# Side-chain swaps in a nanobody against a DPANN nucleotidyltransferase domain protein

The starting design is a 118-residue nanobody (VHH) directed at a nucleotidyltransferase domain-containing protein from the DPANN group. All structures and binding outcomes here are computational estimates, and none has been measured.

Target sequence: MKLEEIKNKLNIVKKDKRVIAVLIFGSYARKEYFRDIDICLMLDKEYSLKEMTAIAIKYSGELPDIFDIKIFQKLPVYIRKKILEEGQVLFCKNEDVLYEIANQTLKEFEFYKKIYYTYLDAVAHEK

Starting nanobody: QVQLVEYGGGSVQAGGYLRLSCVASGSLSSFGKVGWYRQAPGKERELVASIILGILTRYADSVKGRFTISRDNAKNTVYLQMNSLKPEDTAVYYCAATKSGSRGMDYWGQGTQVTVSS

This is the structural model for those sequences.
């Protein structure tokens, strides 16, 4: 499936005011062998886990089965960072909001790394 | 210590092009945000272009459509392709990088002069 066809099939998502961007990631974005096309929906804010799950289920049912639908704000920070490193923006309704979400993701990832390395150092000194 | 070194500055006629390079002494992939700033004599330093992670770019309004930022982590290099250069683009251009999305940049290059003649 070519990129333009993917964009066309995702037009139904553009109507959802909660979705500010759609990204493609994973093996398709890396131009590798793939079984699924990984699609990430970036929401305008963080909703409840229940709401975000419902959005993912809705679009998984409405879109072709080859699409694997993920919600950006539900993903672990290291996965969110990887999407922003290797993915491709298919649609963006507000570049400033997208940029700020990316900034926040980077800030969160660096904080997580700092905590993780502090933990590893503490464990090393206990031995 | 991380060091950033800019290359590719010089003098060019209006309408010309230059490509700036910024080489990092450490792994560029450890820097989540990288960018180019410039400072003309008597003016404040201003953001020209930035890229977050690999896909999210921002440009000053004065350069949008003419300049392109990119990064190549394998070569530890950040590029600024400058097309359709104007005399008002004359400035010292600085490469900058940070690991976090917080305010400002943590690491700065020494700068490279770009001069655009009429």
């Amino acid at each position: 499936m070519k990129l333009e066809e993917i964009k066309n099939k995702l037009n139904i998502v553009k109507k959802d005011k909660r979705v500010i961007a759609v990204l493609i990631f994973g093996s398709y974005a890396r131009k590798e062998y793939f079984r699924d096309i990984d699609i990430c929906l970036m929401l305008d804010k963080e909703y409840s886990l229940k709401e975000m799950t419902a959005i993912a289920i809705k679009y998984s049912g409405e879109l072709p089965d080859i699409f694997d639908i993920k919600i950006f704000q539900k993903l672990p920070v290291y996965i969110r960072k990887k999407i922003l490193e290797e993915g491709q923006v298919l649609f963006c309704k507000n570049e400033d909001v997208l940029y700020e979400i990316a900034n926040q993701t980077l800030k969160e990832f660096e904080f997580y790394k700092k905590i993780y390395y502090t933990y590893l150092d503490a464990v090393a000194h206990e031995k | 210590q991380v060091q950033l070194v800019e290359y590719g500055g010089g003098s060019v006629q209006a309408g010309g092009y230059l490509r700036l390079s910024c080489v990092a002494s450490g792994s560029l992939s450890s820097f989540g945000k990288v960018g180019w700033y410039r400072q003309a004599p008597g003016k404040e330093r201003e953001l020209v272009a930035s890229i977050i992670l690999g896909i999210l770019t921002r440009y000053a309004d004065s350069v949008k459509g003419r300049f392109t930022i990119s990064r190549d982590n394998a070569k530890n290099t950040v590029y600024l392709q400058m097309n359709s250069l104007k005399p008002e683009d004359t400035a010292v251009y600085y490469c900058a990088a940070t690991k976090s999305g917080s305010r400002g940049m943590d690491y700065w290059g020494q700068g490279t002069q770009v001069t655009v003649s009429s």

Numbering runs sequentially along each chain, without an antibody scheme. The nanobody's CDR2 makes most of the contacts, lying against the target's helical Leu84 and Glu85 and the helix face from Asp96 to Asn103. Nanobody Lys33 and Ser50 hydrogen-bond to target Asn103 and Tyr99, respectively, while CDR3 reaches target Glu110.

Each variant is compared with the reference, the best design so far. Swaps are always in the nanobody.

## K99D and S100T

In CDR3, Lys99 and Ser100 both rest against target Glu110. Together, the swaps are predicted to harm binding. No reliable pose emerges. Aspartate may be repelled by the glutamate, but its effect cannot be separated from that of threonine.

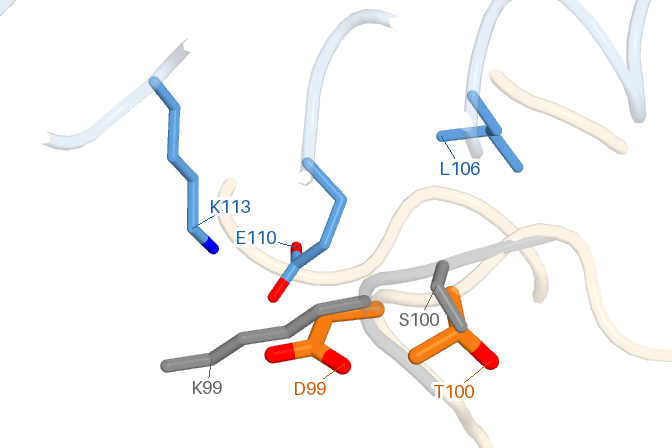
K99D and S100T near target Leu106, Glu110 and Lys113, with old side chains gray, new ones orange and target residues blue. In every panel, a dashed line is a polar contact in that particular model; a bond that most other predictions lack is treated as absent in the text.

## R58Y

Arg58 in CDR2 forms a salt bridge with target Asp96 and lies against target Tyr99. R58Y is a downgrade to predicted binding, and its placement is uncertain. Tyrosine cannot supply a positive charge, which probably matters beside this acidic stretch of helix.

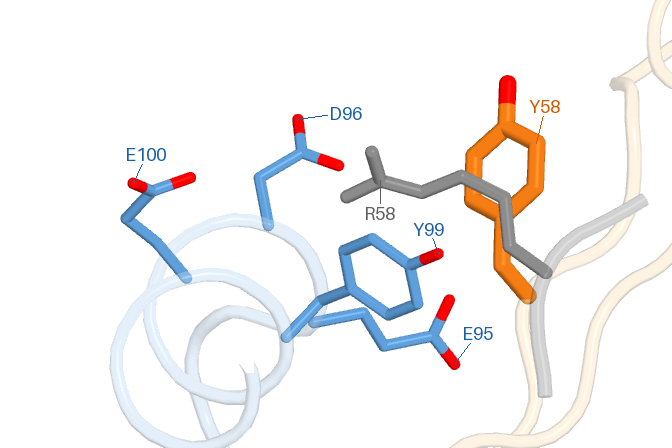
R58Y with target Glu95, Asp96, Tyr99 and Glu100.

## L56F and R58V

Leu56 in CDR2 sits against target Leu84, Leu98 and Ala102, and Arg58 pairs with target Asp96. Introduced together, the swaps impair modelled binding and leave no dependable pose. The charge at 58 is again missing, and phenylalanine may also crowd the hydrophobic patch.

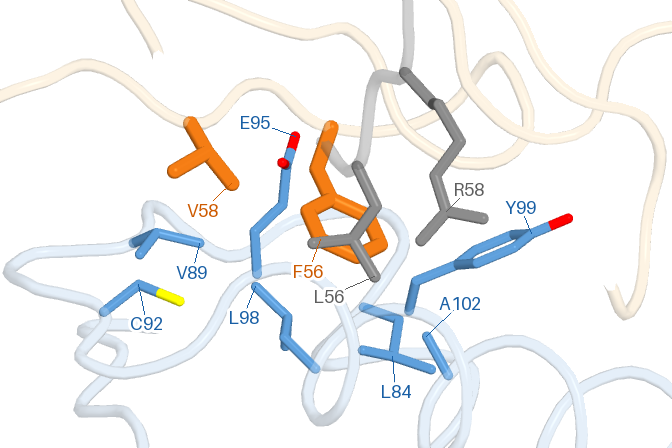
L56F and R58V with target Leu84, Leu98, Tyr99 and Ala102.

## I52V and S100L

Ile52 in CDR2 covers target Tyr99, Ala102 and Asn103, while Ser100 meets target Glu110. For this variant, the expected strength of binding shrinks. The complex is not confidently placed. Valine may cover the helix less fully, or leucine may suit its charged neighbour poorly.

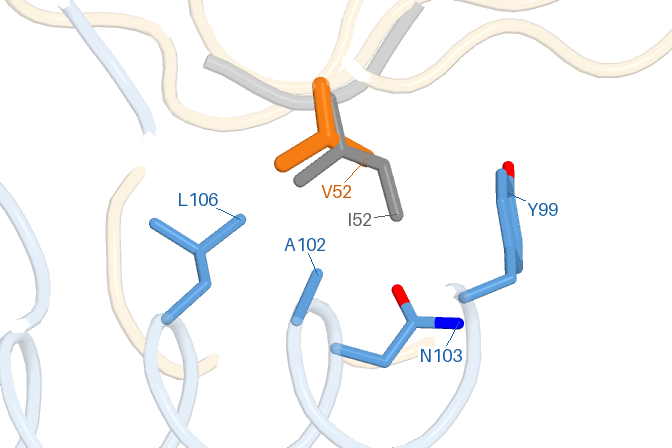
I52V laid onto the reference pose, with target Tyr99, Ala102, Asn103 and Leu106.

## I55S and L56I

In CDR2, Ile55 contacts target Leu84 and Gly87, and Leu56 occupies the patch of target Leu84, Leu98 and Ala102. Under these swaps, predicted affinity goes up sharply, and the variant becomes the reference.

Ser55 only grazes the partners of Ile55, while Ile56 keeps the patch and adds target Tyr99. A smaller residue at 55 may let the β-branched isoleucine seat better, although neither swap is tested alone.

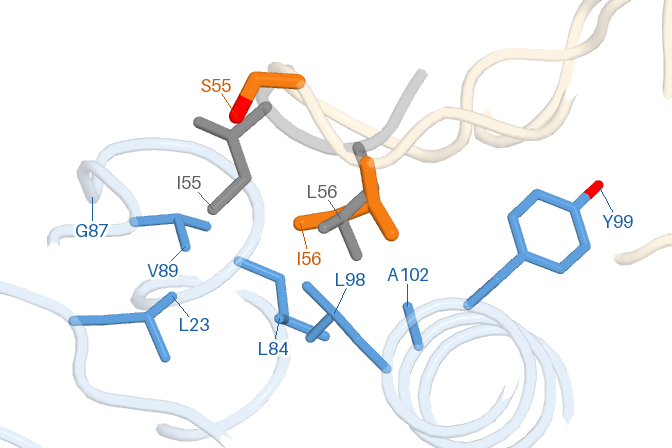
I55S and L56I with target Leu84, Gly87, Leu98, Tyr99 and Ala102.

## G32I, G54R and S100T

In the new reference, Gly32 in CDR1 brushes target Leu106, Gly54 in CDR2 brushes target Leu84 and Glu85, and Ser100 rests on target Glu110. The combination is computed to be harmful to binding.

Ile32 packs against target Leu106, Arg54 hydrogen-bonds to the backbone of target Gly87, and Thr100 keeps the Glu110 contact. Despite further gains elsewhere, nanobody Leu53 loses target Lys81 and Ile56 loses target Leu84, suggesting an unfavorable shift of CDR2.

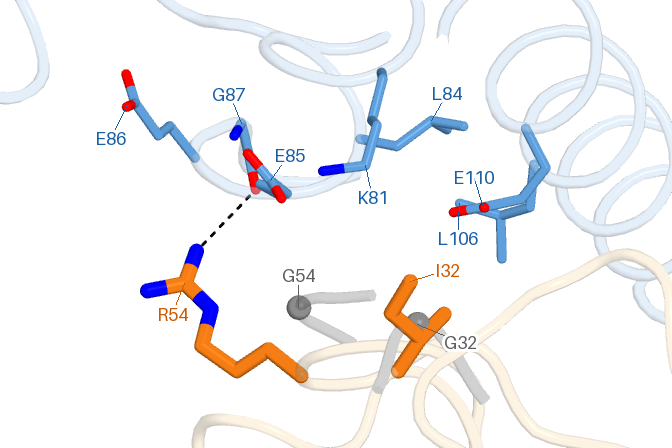
G32I and G54R with target Lys81, Leu84, Gly87 and Leu106.

## G32I

Here only Gly32, in marginal contact with target Leu106, is replaced. The swap amounts to a large downgrade in predicted binding. Ile32 does pack against Leu106, but nanobody Leu53 loses target Lys81 and Ser100 loses target Glu110. In this background, the added bulk appears to displace neighbouring loops.

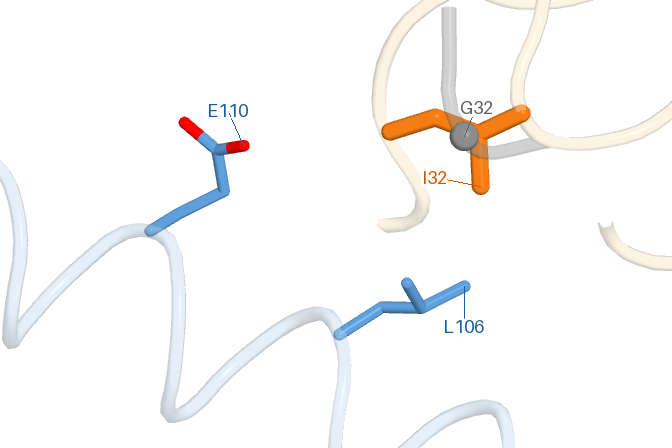
G32I with target Leu106 and Glu110.

## I52L, G54M and K99R

Ile52 lies on target Tyr99, Ala102 and Asn103, Gly54 skims target Leu84 and Glu85, and Lys99 now only skims target Leu106 and Glu110. Swapped into the reference, the three changes severely impair modelled binding.

Leu52 keeps the same partners, and Met54 and Arg99 make little contact. Nanobody Gly101 gains a backbone hydrogen bond to target Asn103, while Leu53 loses target Lys81. These modest changes do not explain so large a drop.

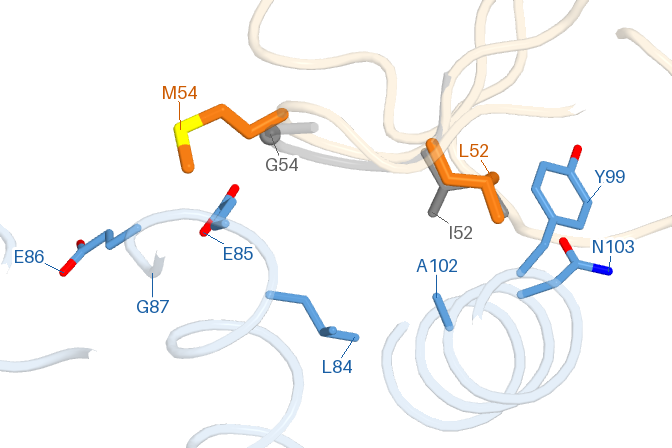
I52L and G54M with target Glu85, Tyr99, Ala102 and Asn103.

## I56E and S100H

Ile56 nestles among target Leu84, Leu98, Tyr99 and Ala102, and Ser100 touches target Glu110. For this variant, predicted binding strength shrinks greatly, and no trustworthy pose results. Burying a carboxylate among nonpolar side chains is a likely cost, though histidine may contribute.

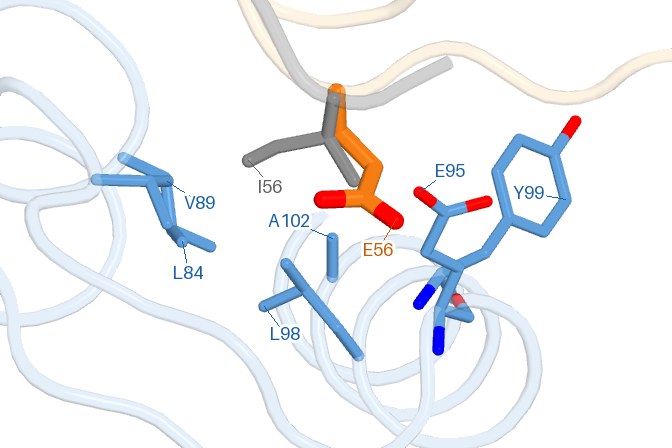
I56E laid onto the reference pose, with target Leu84, Leu98, Tyr99 and Ala102.

## G32I, I56L and S102G

Gly32 lightly touches target Leu106, Ile56 fills the hydrophobic patch, and Ser102 in CDR3 lightly touches target Lys107. Under these swaps, expected affinity goes down steeply. The pose is unresolved. G32I alone is already very costly in this reference, so the result says little about the other two swaps.

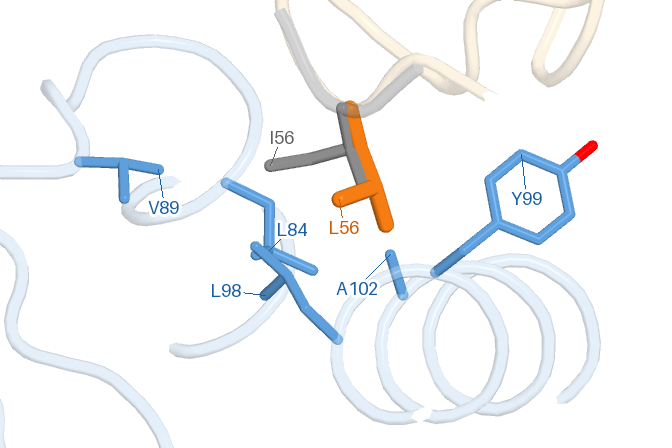
I56L laid onto the reference pose, with target Leu84, Val89, Leu98 and Tyr99.

## L53G, G54R and R103D

Leu53 in CDR2 leans on target Lys81, Leu84 and Glu85, Gly54 scarcely reaches the latter two, and Arg103 in CDR3 has no stable partner. The set is predicted to benefit binding and becomes the reference.

Gly53 gives up most of that packing, but Arg54 lies against target Glu86 and hydrogen-bonds to the backbones of target Ala29 and Glu86. Asp103 finds no steady contact. Nanobody Ile52 gains target Leu106, and the Gly101 backbone bonds to target Asn103. Since G54R also appears in a poorer variant that retains Leu53, removing the leucine may give arginine room, though no swap is isolated.

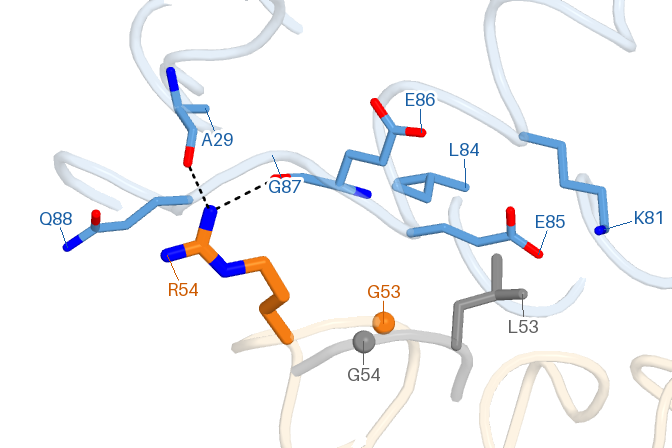
L53G and G54R with target Ala29, Lys81, Leu84, Glu85 and Glu86.

## I52S, S100N and G101R

Ile52 now spans target Tyr99, Ala102, Asn103 and Leu106. In CDR3, Ser100 meets target Glu110 and the Gly101 backbone bonds to target Asn103. The trio is a major downgrade to computed binding and yields no credible pose. Serine probably leaves the helix face uncovered, and arginine may not fit where glycine approaches closely.

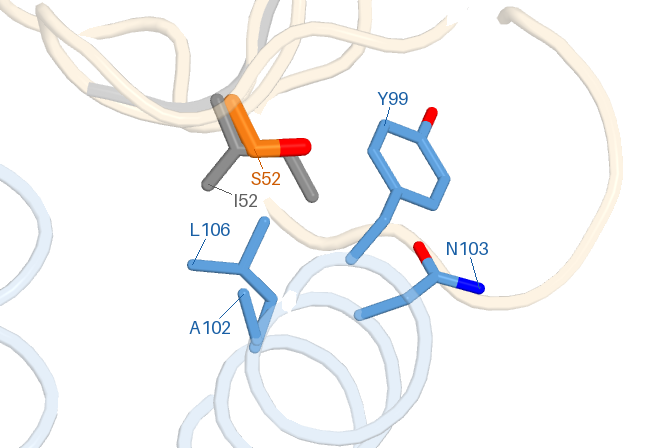
I52S laid onto the reference pose, with target Tyr99, Ala102, Asn103 and Leu106.

## S102N

Ser102 makes only glancing contact with target Asn103 and Lys107. The swap leaves predicted binding essentially unaltered, and the reference stands. Asn102 just grazes Lys107, consistent with a peripheral position that tolerates either small polar residue.

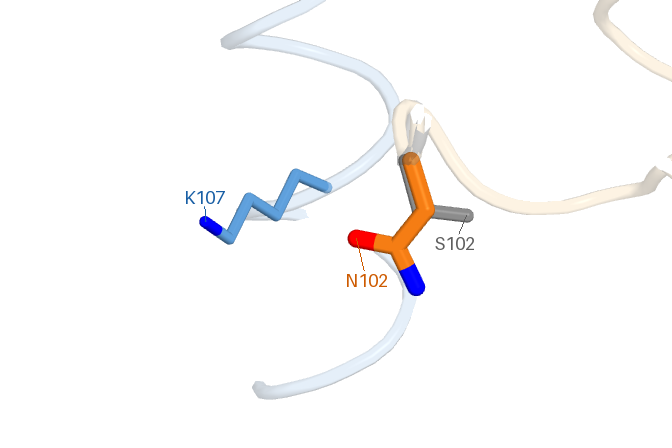
S102N with target Lys107.

## G32I with Gly53, Arg54 and Asp103 in place

Gly32 still only brushes target Leu106. For this G32I variant, modelled binding strength grows, making it the reference.

Ile32 packs against both Glu85 and Leu106 of the target. Nanobody Ser55 gains target Val89, framework Lys64 forms a salt bridge with target Asp96, and the Gly101 backbone bond moves from target Asn103 to Glu110. The same swap is strongly unfavorable in the earlier background, so losing Leu53, which also contacted Glu85, may have freed the space isoleucine needs.

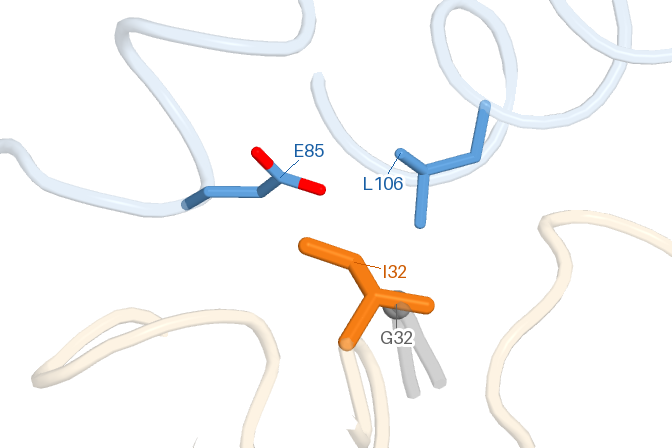
G32I with target Glu85 and Leu106.

## S55N and T57G

Ser55 rests on target Val89 and hydrogen-bonds to its backbone, while Thr57 in CDR2 hardly reaches target Glu95 and Tyr99. Under these swaps, predicted affinity holds steady, and the reference is retained. Asn55 preserves both interactions and Gly57 stays marginal. Either polar side chain at 55 seems able to engage the target strand.

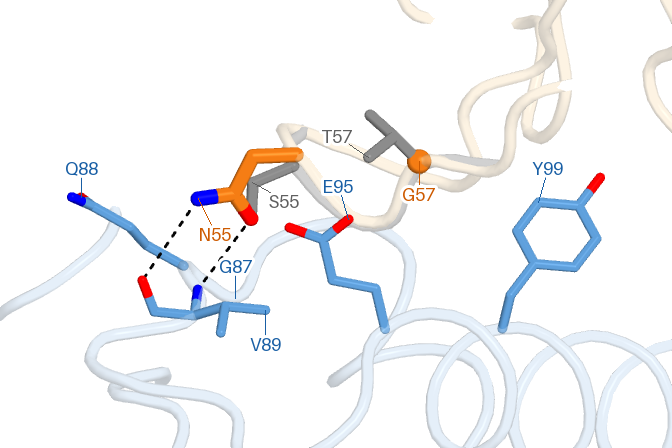
S55N and T57G with target Val89, Glu95 and Tyr99.

## I32K

Ile32 bridges target Glu85 and Leu106. I32K is predicted to be detrimental to binding. Lys32 keeps both contacts and forms a salt bridge with Glu85, but it also presses against target Lys81. Repulsion between like charges plausibly outweighs the new ion pair.

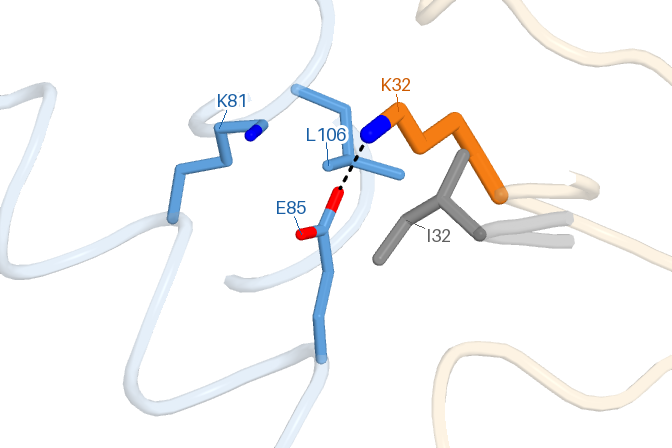
I32K with target Lys81, Glu85 and Leu106.

## What the predictions favor

The best design overall carries G32I, L53G, G54R, I55S, L56I and R103D. Its interface is confidently modelled, and its predicted binding is far better than that of the start.

Final nanobody: QVQLVEYGGGSVQAGGYLRLSCVASGSLSSFIKVGWYRQAPGKERELVASIIGRSITRYADSVKGRFTISRDNAKNTVYLQMNSLKPEDTAVYYCAATKSGSDGMDYWGQGTQVTVSS

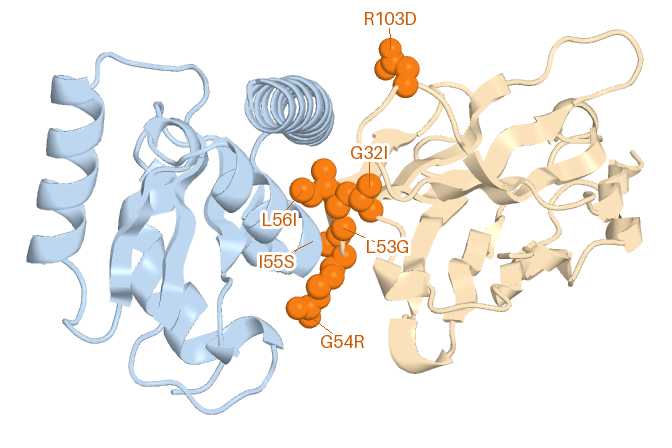
The whole final complex, with the target pale blue, the nanobody pale orange and side chains that differ from the start as orange spheres.

The predictions favor a hydrophobic core, with nanobody Ile52 and Ile56 covering target Leu98, Tyr99, Ala102 and Leu106. Isoleucine at 32 extends it toward target Glu85, but helps only in the background containing Gly53, Arg54 and Asp103.

Around the core, they favor hydrogen-bonding side chains: Arg54 for the backbone of target Glu86, serine or asparagine at 55 for that of target Val89, Ser50 for target Tyr99 and Lys33 for target Asn103. Complementary charges line the rim of the final model, where nanobody Arg58, Lys64 and Asp103 pair with target Glu100, Asp96 and Lys107, respectively. Small CDR3 residues, Ser100 and Gly101, meet target Glu110.

The predictions argue against removing the charge at 58, placing lysine at 32, or combining Ile32 with Leu53. Polar residues at 52 or 56 and replacements of Ser100 also look unfavorable, although these appear only alongside other swaps.